The starting design is a nanobody modelled against a DUF3019 domain-containing protein from Psychrosphaera. Every structure and binding effect here is computed, and none is measured.

Target sequence: MQFTFNHAVNRLILGKLSLLLTIFTMSPANAANETLTITPDQCVALTQGQRCYVDATLTWTSPTVGNYCLYSSQQVKPLTCWQLKNSGQFSREFADDKNIIFTLKIENEAAEIATQQLKITWVHQKRGQPRMWWRIF

Starting nanobody: QVQLQESGGGLVQPGGSLRLSCAASGSISSTYFMGWYRQAPGKQREPVAISVSPTQSNYAEPVKGRFTISRDNAQNKVYLQMNSLKPEDTAVYYCWLLDSSLRLLSWGQGTQVTVSS

Backbone model:
């Protein structure tokens, strides 16, 4: 029982360390603790190549108060900028037939400090082949 | 196997409205999608609408602004509110079920919608 107890204590410590290591290893190694998220992160179109519409919210955080701008791959100008902030949100209806890349930058700097995408997906239906319901009968 | 049952079709005048309903039997994963497609006489089936989430739906261009899809996950139902109906909307309407990879799993027997004077 002493060996089993010591093994159980070691397993608990290793288990906690494994959980911490798992959390650490599952945490994304993103640049500089800035975050950029989009909700939802997917737009589902009816067919490939169809323009897909979705109301989405981008949310960002930074450890540093500063001036930040949010960009999309759809346009050259920023979607919006924040002055003297360390977090922000931006909501809009987005529409495209291709994935939209979003980028957070410090104002007047070229470096991309966080990125995210809105993925355009579509229904996969075999052409001209609905399920043959009458073959069930 | 999930079975789908459509209802609410009928004959309506141009400019009228109909509400289609589709009930699913059995358990459906919350990651599955529901929607509608239609087939007019002599035409290929075309997708009409998909309900992706409580806040995301998409529509075919000919029906956008006139049709509204909604979903009741608690009852495993999807609805299609069809307003400002036109003769071109005459078709058999089918409810469909898609898996989380957007692949067609099942569809119903359909419900006839006829828009005519």
């Amino acid at each position: 029982m002493q060996f089993t107890f010591n093994h159980a204590v070691n397993r608990l410590i290793l288990g906690k360390l494994s959980l911490l290591l798992t959390i650490f290893t599952m945490s994304p190694a993103n640049a500089a603790n800035e975050t950029l998220t989009i909700t939802p992160d997917q737009c589902v179109a009816l067919t490939q190549g169809q323009r897909c519409y979705v109301d989405a919210t981008l949310t960002w955080t930074s450890p540093t108060v500063g001036n930040y701008c949010l960009y999309s791959s759809q346009q050259v100008k920023p979607l919006t900028c924040w002055q003297l902030k360390n977090s922000g949100q931006f909501s809009r209806e987005f529409a495209d037939d291709k994935n939209i890349i979003f980028t957070l930058k410090i104002e007047n700097e070229a470096a991309e400090i966080a990125t995210q995408q809105l993925k355009i997906t579509w229904v996969h239906q075999k052409r001209g082949q609905p399920r043959m319901w009458w073959r069930i009968f | 196997q999930v079975q789908l049952q459509e209802s609410g079709g009928g004959l309506v005048q141009p400019g009228g409205s109909l509400r289609l309903s589709c009930a699913a039997s059995g358990s459906i994963s919350s990651t599955y999608f529901m929607g509608w497609y239609r087939q007019a006489p002599g035409k290929q089936r075309e997708p009409v609408a998909i309900s992706v989430s409580p806040t995301q739906s998409n529509y075919a261009e000919p029906v956008k602004g006139r049709f509204t899809i909604s979903r009741d996950n608690a009852q495993n139902k999807v609805y299609l509110q069809m307003n400002s109906l036109k003769p071109e909307d005459t078709a058999v309407y089918y409810c469909w079920l898609l898996d989380s990879s957007l692949r067609l799993l099942s569809w119903g027997q359909g419900t006839q919608v006829t828009v005519s004077s």

Numbering is sequential along each chain, not by an antibody scheme. The binder's CDR2 lies along the target's strands, where Gln56 and Asn58 hydrogen-bond to the target backbone at Gln42, Val44 and Tyr53. In CDR3, Trp96 and Leu98 rest on target Val123, while Leu102 covers target Val44, Thr121 and Trp122. Each trial modifies the parent, meaning the best design so far.

## Trial 1: Y59F/R103F

If you make Y59F/R103F in this binder, predicted binding goes up. In CDR2, position 59 loses its backbone hydrogen bond to target Gln50 and only grazes target Leu46. In CDR3, Arg103 merely brushed target His124, whereas Phe103 lies against both His124 and Arg127. Binder Asp99 also gains a salt bridge to that arginine. Removing a positive charge near it may help, but neither replacement is tested alone. Both carry forward.

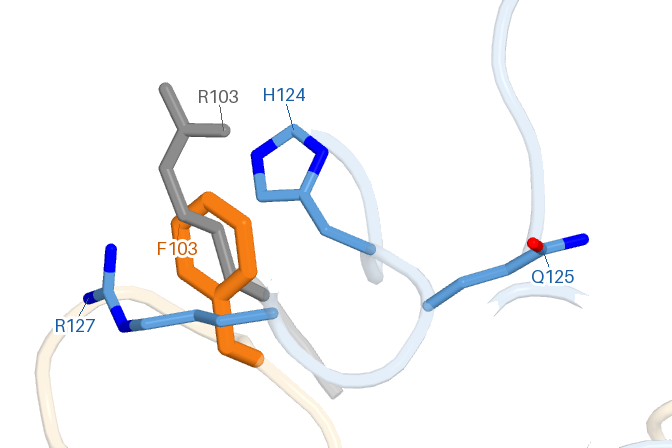
R103F beside target His124, Gln125 and Arg127, with the old side chain gray, the new one orange and target residues blue. In every panel, a dashed line is a polar contact in that particular model; the text counts only contacts that most of the models share.

## Trial 2: T31S

The binder bearing T31S is predicted to engage the target about as tightly as the parent does. Neither side chain at this CDR1 position makes steady target contact, so the lost methyl group probably matters little. The parent stays.

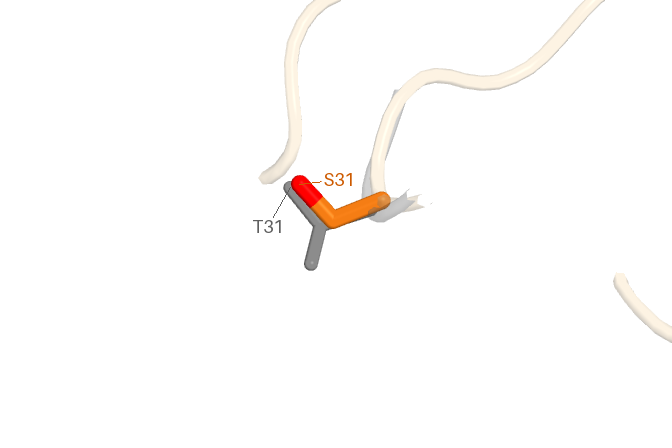
T31S, with no target residue near enough to draw.

## Trial 3: M34V

The M34V variant is expected to lose affinity. Neither residue at this CDR1 position holds the target, and binder Leu102 even gains contact with target Thr121, so the contacts do not explain the loss. Position 34 usually faces a nanobody's core, which a shorter, branched valine may fill poorly. Met34 stays.

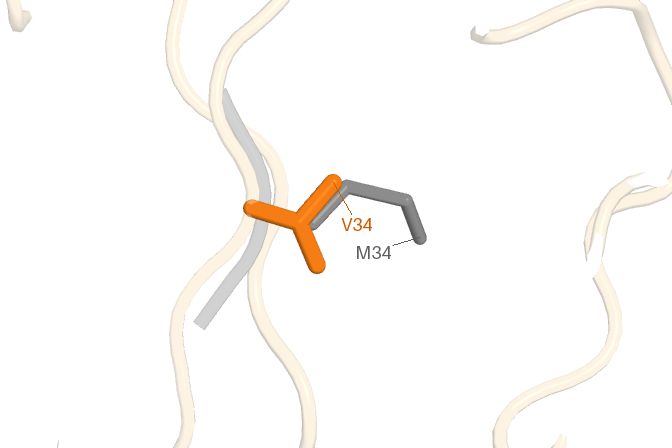
M34V, with no target residue within drawing range.

## Trial 4: P54Q

With P54Q, predicted binding stays about level. Neither proline nor glutamine at this CDR2 position has a lasting target contact. Elsewhere, binder Leu102 gains target Thr121 while binder Pro47 leaves target Thr47. The parent is unchanged.

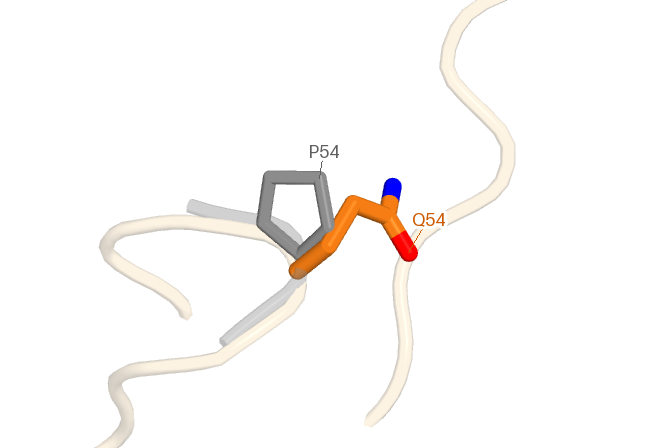
P54Q, with no target residue close enough to show.

## Trial 5: V52D

The binder bearing V52D is modelled to engage the target more tightly than the parent does. In CDR2, Val52 rested on target Val44, whereas Asp52 only skims target Pro40, and the pose shifts. Binder Phe33 now covers Val44, framework Tyr37 meets target Phe137, and framework Arg45 hydrogen-bonds to that residue's backbone. Binder Glu61 and Lys64 let go of target Tyr53.

In this pose, the binder's Leu98 and Leu104 lie on target Trp133, and Leu104 also reaches Phe137. Aspartate suits a greasy contact poorly, so it may help by favoring a different seating rather than by gripping anything itself. V52D carries forward.

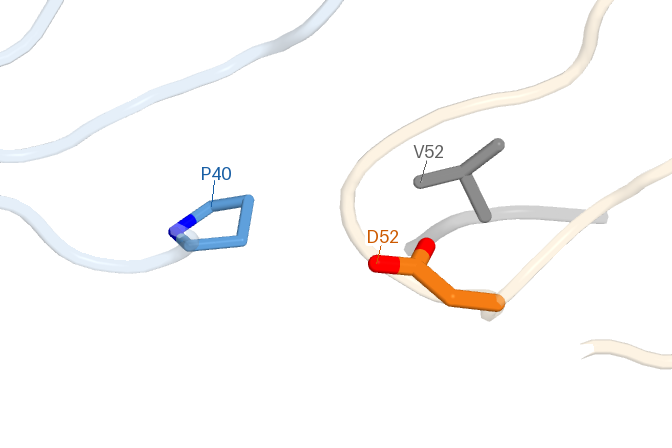
V52D near target Pro40, with the old binder laid onto the new pose.

## Trial 6: S100G/L102I

The S100G/L102I variant is predicted to lose much of its affinity. In the parent's CDR3, Ser100 and Leu102 make backbone hydrogen bonds to target Gln42 and Trp133 respectively, and Leu102 covers target Val44 and Thr121. The variant has no reliable pose. Glycine's flexibility or isoleucine's branching near the backbone could unsettle the loop. Neither is kept.

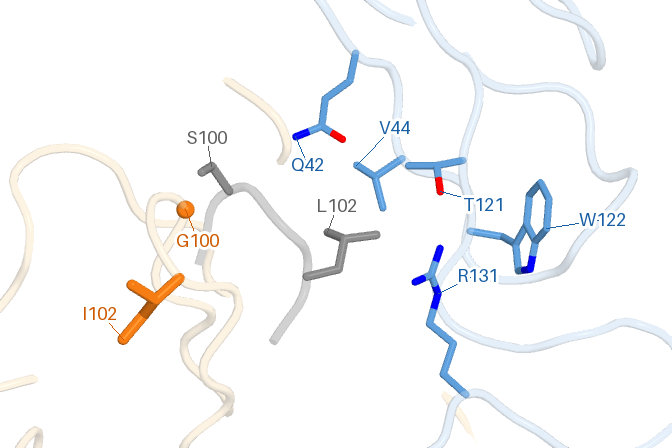
S100G/L102I laid onto the parent's pose, near target Gln42, Val44 and Thr121.

## Trial 7: Q56R/F59Y/L102G/L104V

If you make Q56R/F59Y/L102G/L104V, predicted binding falls sharply. Arg56 finds a salt bridge with target Glu93 but gives up glutamine's hydrogen bonds to the target backbone. Position 59 keeps its bond to target Gln50. Gly102 and Val104 lose the leucines' hydrophobic contacts and bond to the backbone of target His124 in a shifted pose. The new polar contacts apparently cannot repay these losses, and the parent stays.

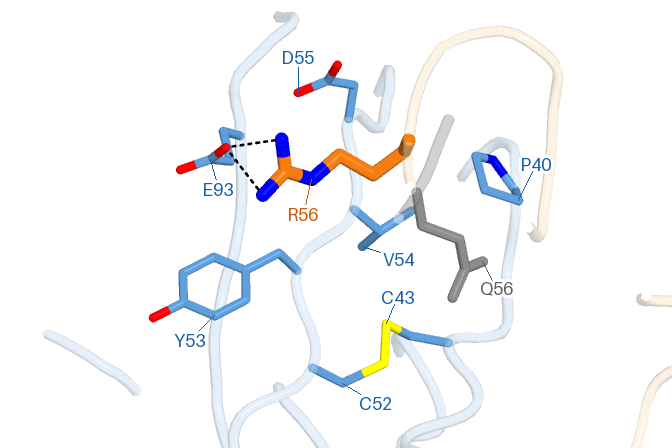
Q56R among target Tyr53, Val54 and Glu93.

## Trial 8: S57A/W96E/L102A/L104V

The binder bearing S57A/W96E/L102A/L104V is expected to hold the target less tightly than the parent does. Position 57 grazes target Tyr53 either way. Trp96 covered target Val123, Trp133 and Trp134, but the charged Glu96 scarcely reaches Val123. Ala102 retains target Val44, while Val104 leaves Trp133 and Phe137 for target His124 and Lys126. The pose shifts, plausibly because too little hydrophobic bulk remains against the aromatic patch. Nothing carries forward.

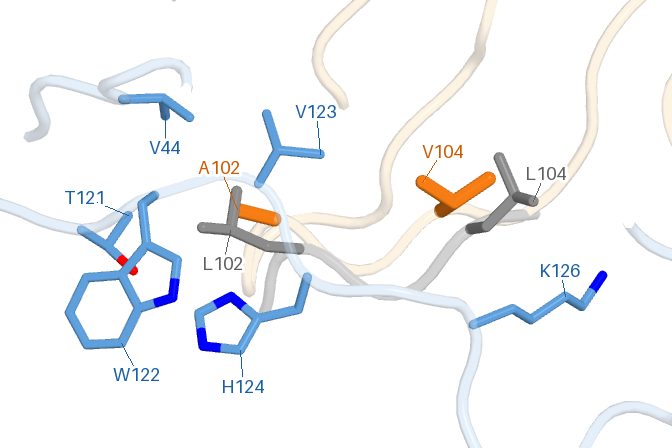
L102A/L104V near target Val44, His124 and Lys126, with the old binder laid onto the new pose.

## Trial 9: T55I/S57Y/F59W/L98I

The T55I/S57Y/F59W/L98I variant is predicted to suffer a large loss of affinity. In the parent, Thr55 touches target Pro40 and pairs backbones with target Asp55, Ser57 grazes target Tyr53, Phe59 bonds to target Gln50, and Leu98 meets target Trp133. The variant cannot be placed with confidence. Larger side chains may crowd CDR2, though no single cause is isolated. The parent stays.

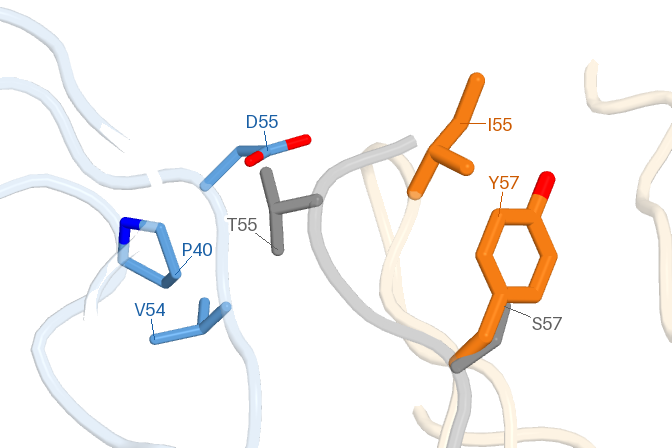
T55I/S57Y laid onto the parent's pose, beside target Pro40, Val54 and Asp55.

## Trial 10: T55S/L98F/L102F/F103D

Make T55S/L98F/L102F/F103D, and modelled binding drops steeply. Ser55 preserves threonine's contacts, and Asp103 gains a salt bridge with target Lys126. However, Phe98 moves from target Trp133 to Val123, and Phe102 keeps its packing but loses the backbone bond to Trp133. In the shifted pose, binder Tyr37 and Arg45 release target Phe137. The rings may fit less well than the leucines they replace. The set is dropped.

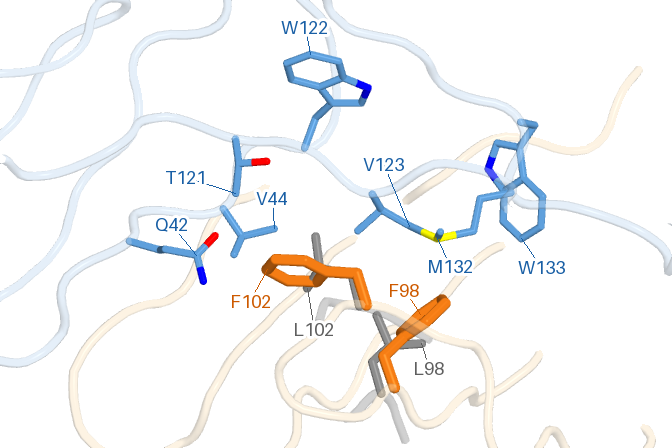
L98F/L102F among target Val44, Thr121, Val123 and Trp133.

## Trial 11: Q56M/L98F

The binder bearing Q56M/L98F is predicted to engage the target far less tightly than the parent does. Met56 still lies against target Cys43 and Val54, but lacks the amide that bonded to the backbone of target Gln42 and Val44. Phe98 again trades target Trp133 for Val123, and the shifted framework loses the same hold on Phe137. Either replacement could be responsible, and neither is kept.

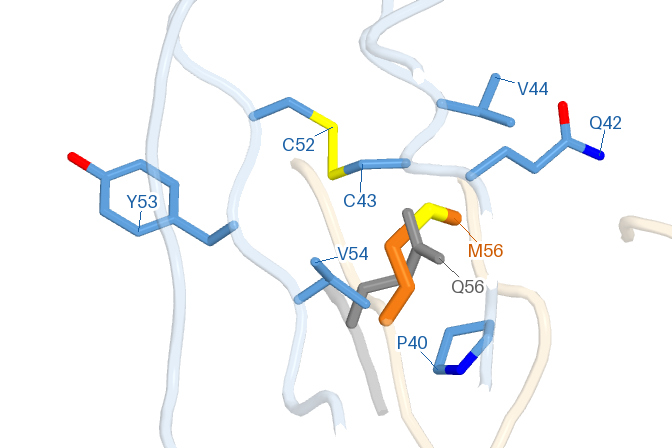
Q56M beside target Gln42, Cys43, Val44 and Val54.

## Trial 12: N58D/L98M/S100T/L102I

The N58D/L98M/S100T/L102I variant is expected to bind much more weakly. The parent's Asn58 hydrogen-bonds to the backbone of target Val44 and Tyr53, and aspartate cannot donate such a bond as an amide can. The other replacements alter CDR3 residues that hold target Gln42, Val44 and Trp133. No dependable pose emerges to separate these effects, and the parent stays.

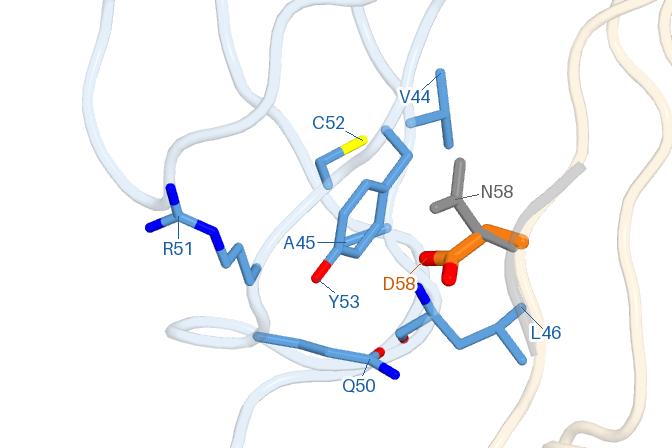
N58D laid onto the parent's pose, near target Val44, Cys52 and Tyr53.

## Trial 13: T31S/P54Q/F59Y/F103R

If you make T31S/P54Q/F59Y/F103R, computed binding improves. Ser31 and Gln54, each about neutral earlier, still make no steady target contact. Tyr59 keeps the backbone bond to target Gln50, and Arg103 gives up phenylalanine's faint touch on target Trp133. The contacts do not explain the gain. This set undoes trial 1, suggesting that those replacements' value depended on the earlier pose. All four carry forward.

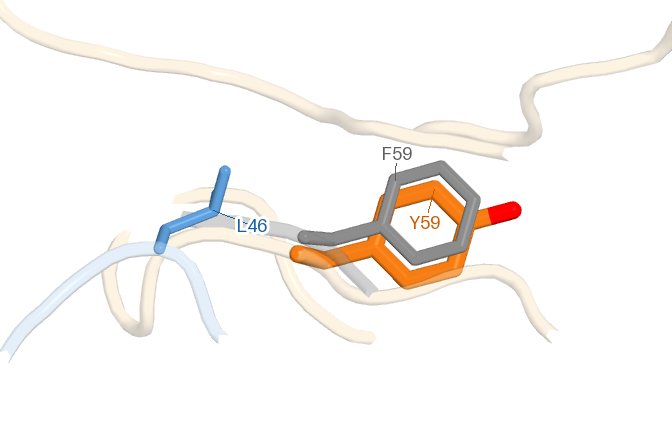
F59Y beside target Leu46.

## Trial 14: L104Q

The binder bearing L104Q is predicted to hold the target far more loosely than the parent does. Leu104 sat against target Trp133 and Phe137, whereas Gln104 makes no stable contact. Binder Ser100 and Leu102 also lose target Gln42 and Val44 respectively. This lone replacement suggests that leucine's fit against the aromatic rings anchors the wider CDR3 loop. Leu104 stays.

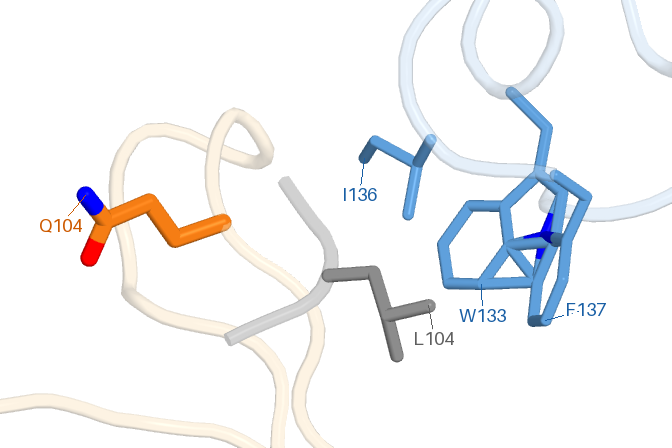
L104Q near target Trp133, Ile136 and Phe137.

## Trial 15: T55L/Q56L/L102Y/L104Y

The T55L/Q56L/L102Y/L104Y variant is predicted to lose affinity heavily. It replaces Thr55 beside target Pro40, removes the Gln56 amide that bonds to the target backbone, and puts bulky, hydroxyl-bearing rings where leucines met target Val44, Trp133 and Phe137. Its placement is uncertain, so blame cannot be apportioned. The parent stays.

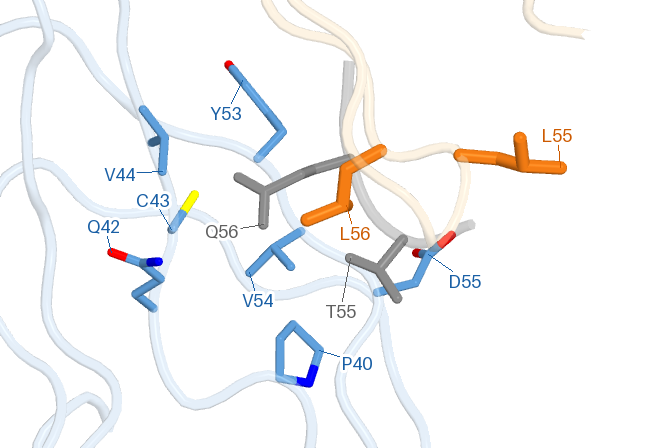
T55L/Q56L laid onto the parent's pose, near target Pro40, Gln42, Val44 and Asp55.

## What the target favors

The best design comes from trial 13 and differs from the start by T31S/V52D/P54Q. It has a confidently modelled interface and is predicted to bind far better than the start.

Final nanobody: QVQLQESGGGLVQPGGSLRLSCAASGSISSSYFMGWYRQAPGKQREPVAISDSQTQSNYAEPVKGRFTISRDNAQNKVYLQMNSLKPEDTAVYYCWLLDSSLRLLSWGQGTQVTVSS

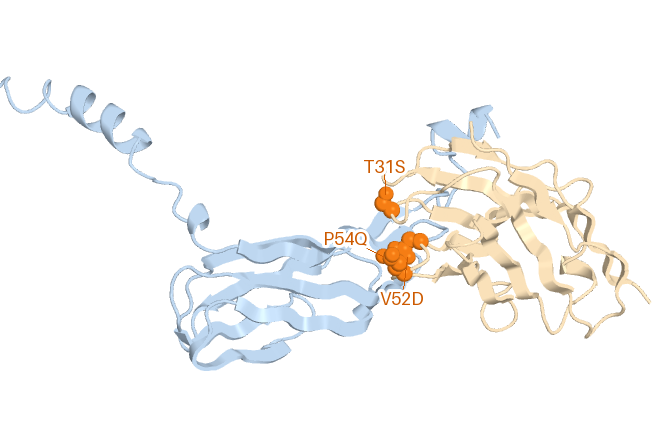
The final complex, with the target pale blue, the binder pale orange and side chains that differ from the start as orange spheres.

The predictions favor a binder that holds two regions together. Along the target's strands, they favor the amides of binder Gln56 and Asn58 for backbone hydrogen bonding, a compact residue such as Thr55, and hydrophobic cover of target Val44 by Phe33, Ile50 and Leu102. At the target's aromatic patch of Trp133, Trp134 and Phe137, they favor binder Leu98 and Leu104, supported by framework Tyr37, Arg45 and Trp107. Asp52 appears to promote this arrangement.

Among those contacts, the evidence is clearest for Leu104, since the others were replaced only in groups or left untested. Binder positions 31 and 54 tolerate the changes tried. The predictions argue against glutamine at 104, valine at 34, removing the CDR2 amides, resizing the CDR3 leucines, and giving up the aromatic patch for a new salt bridge.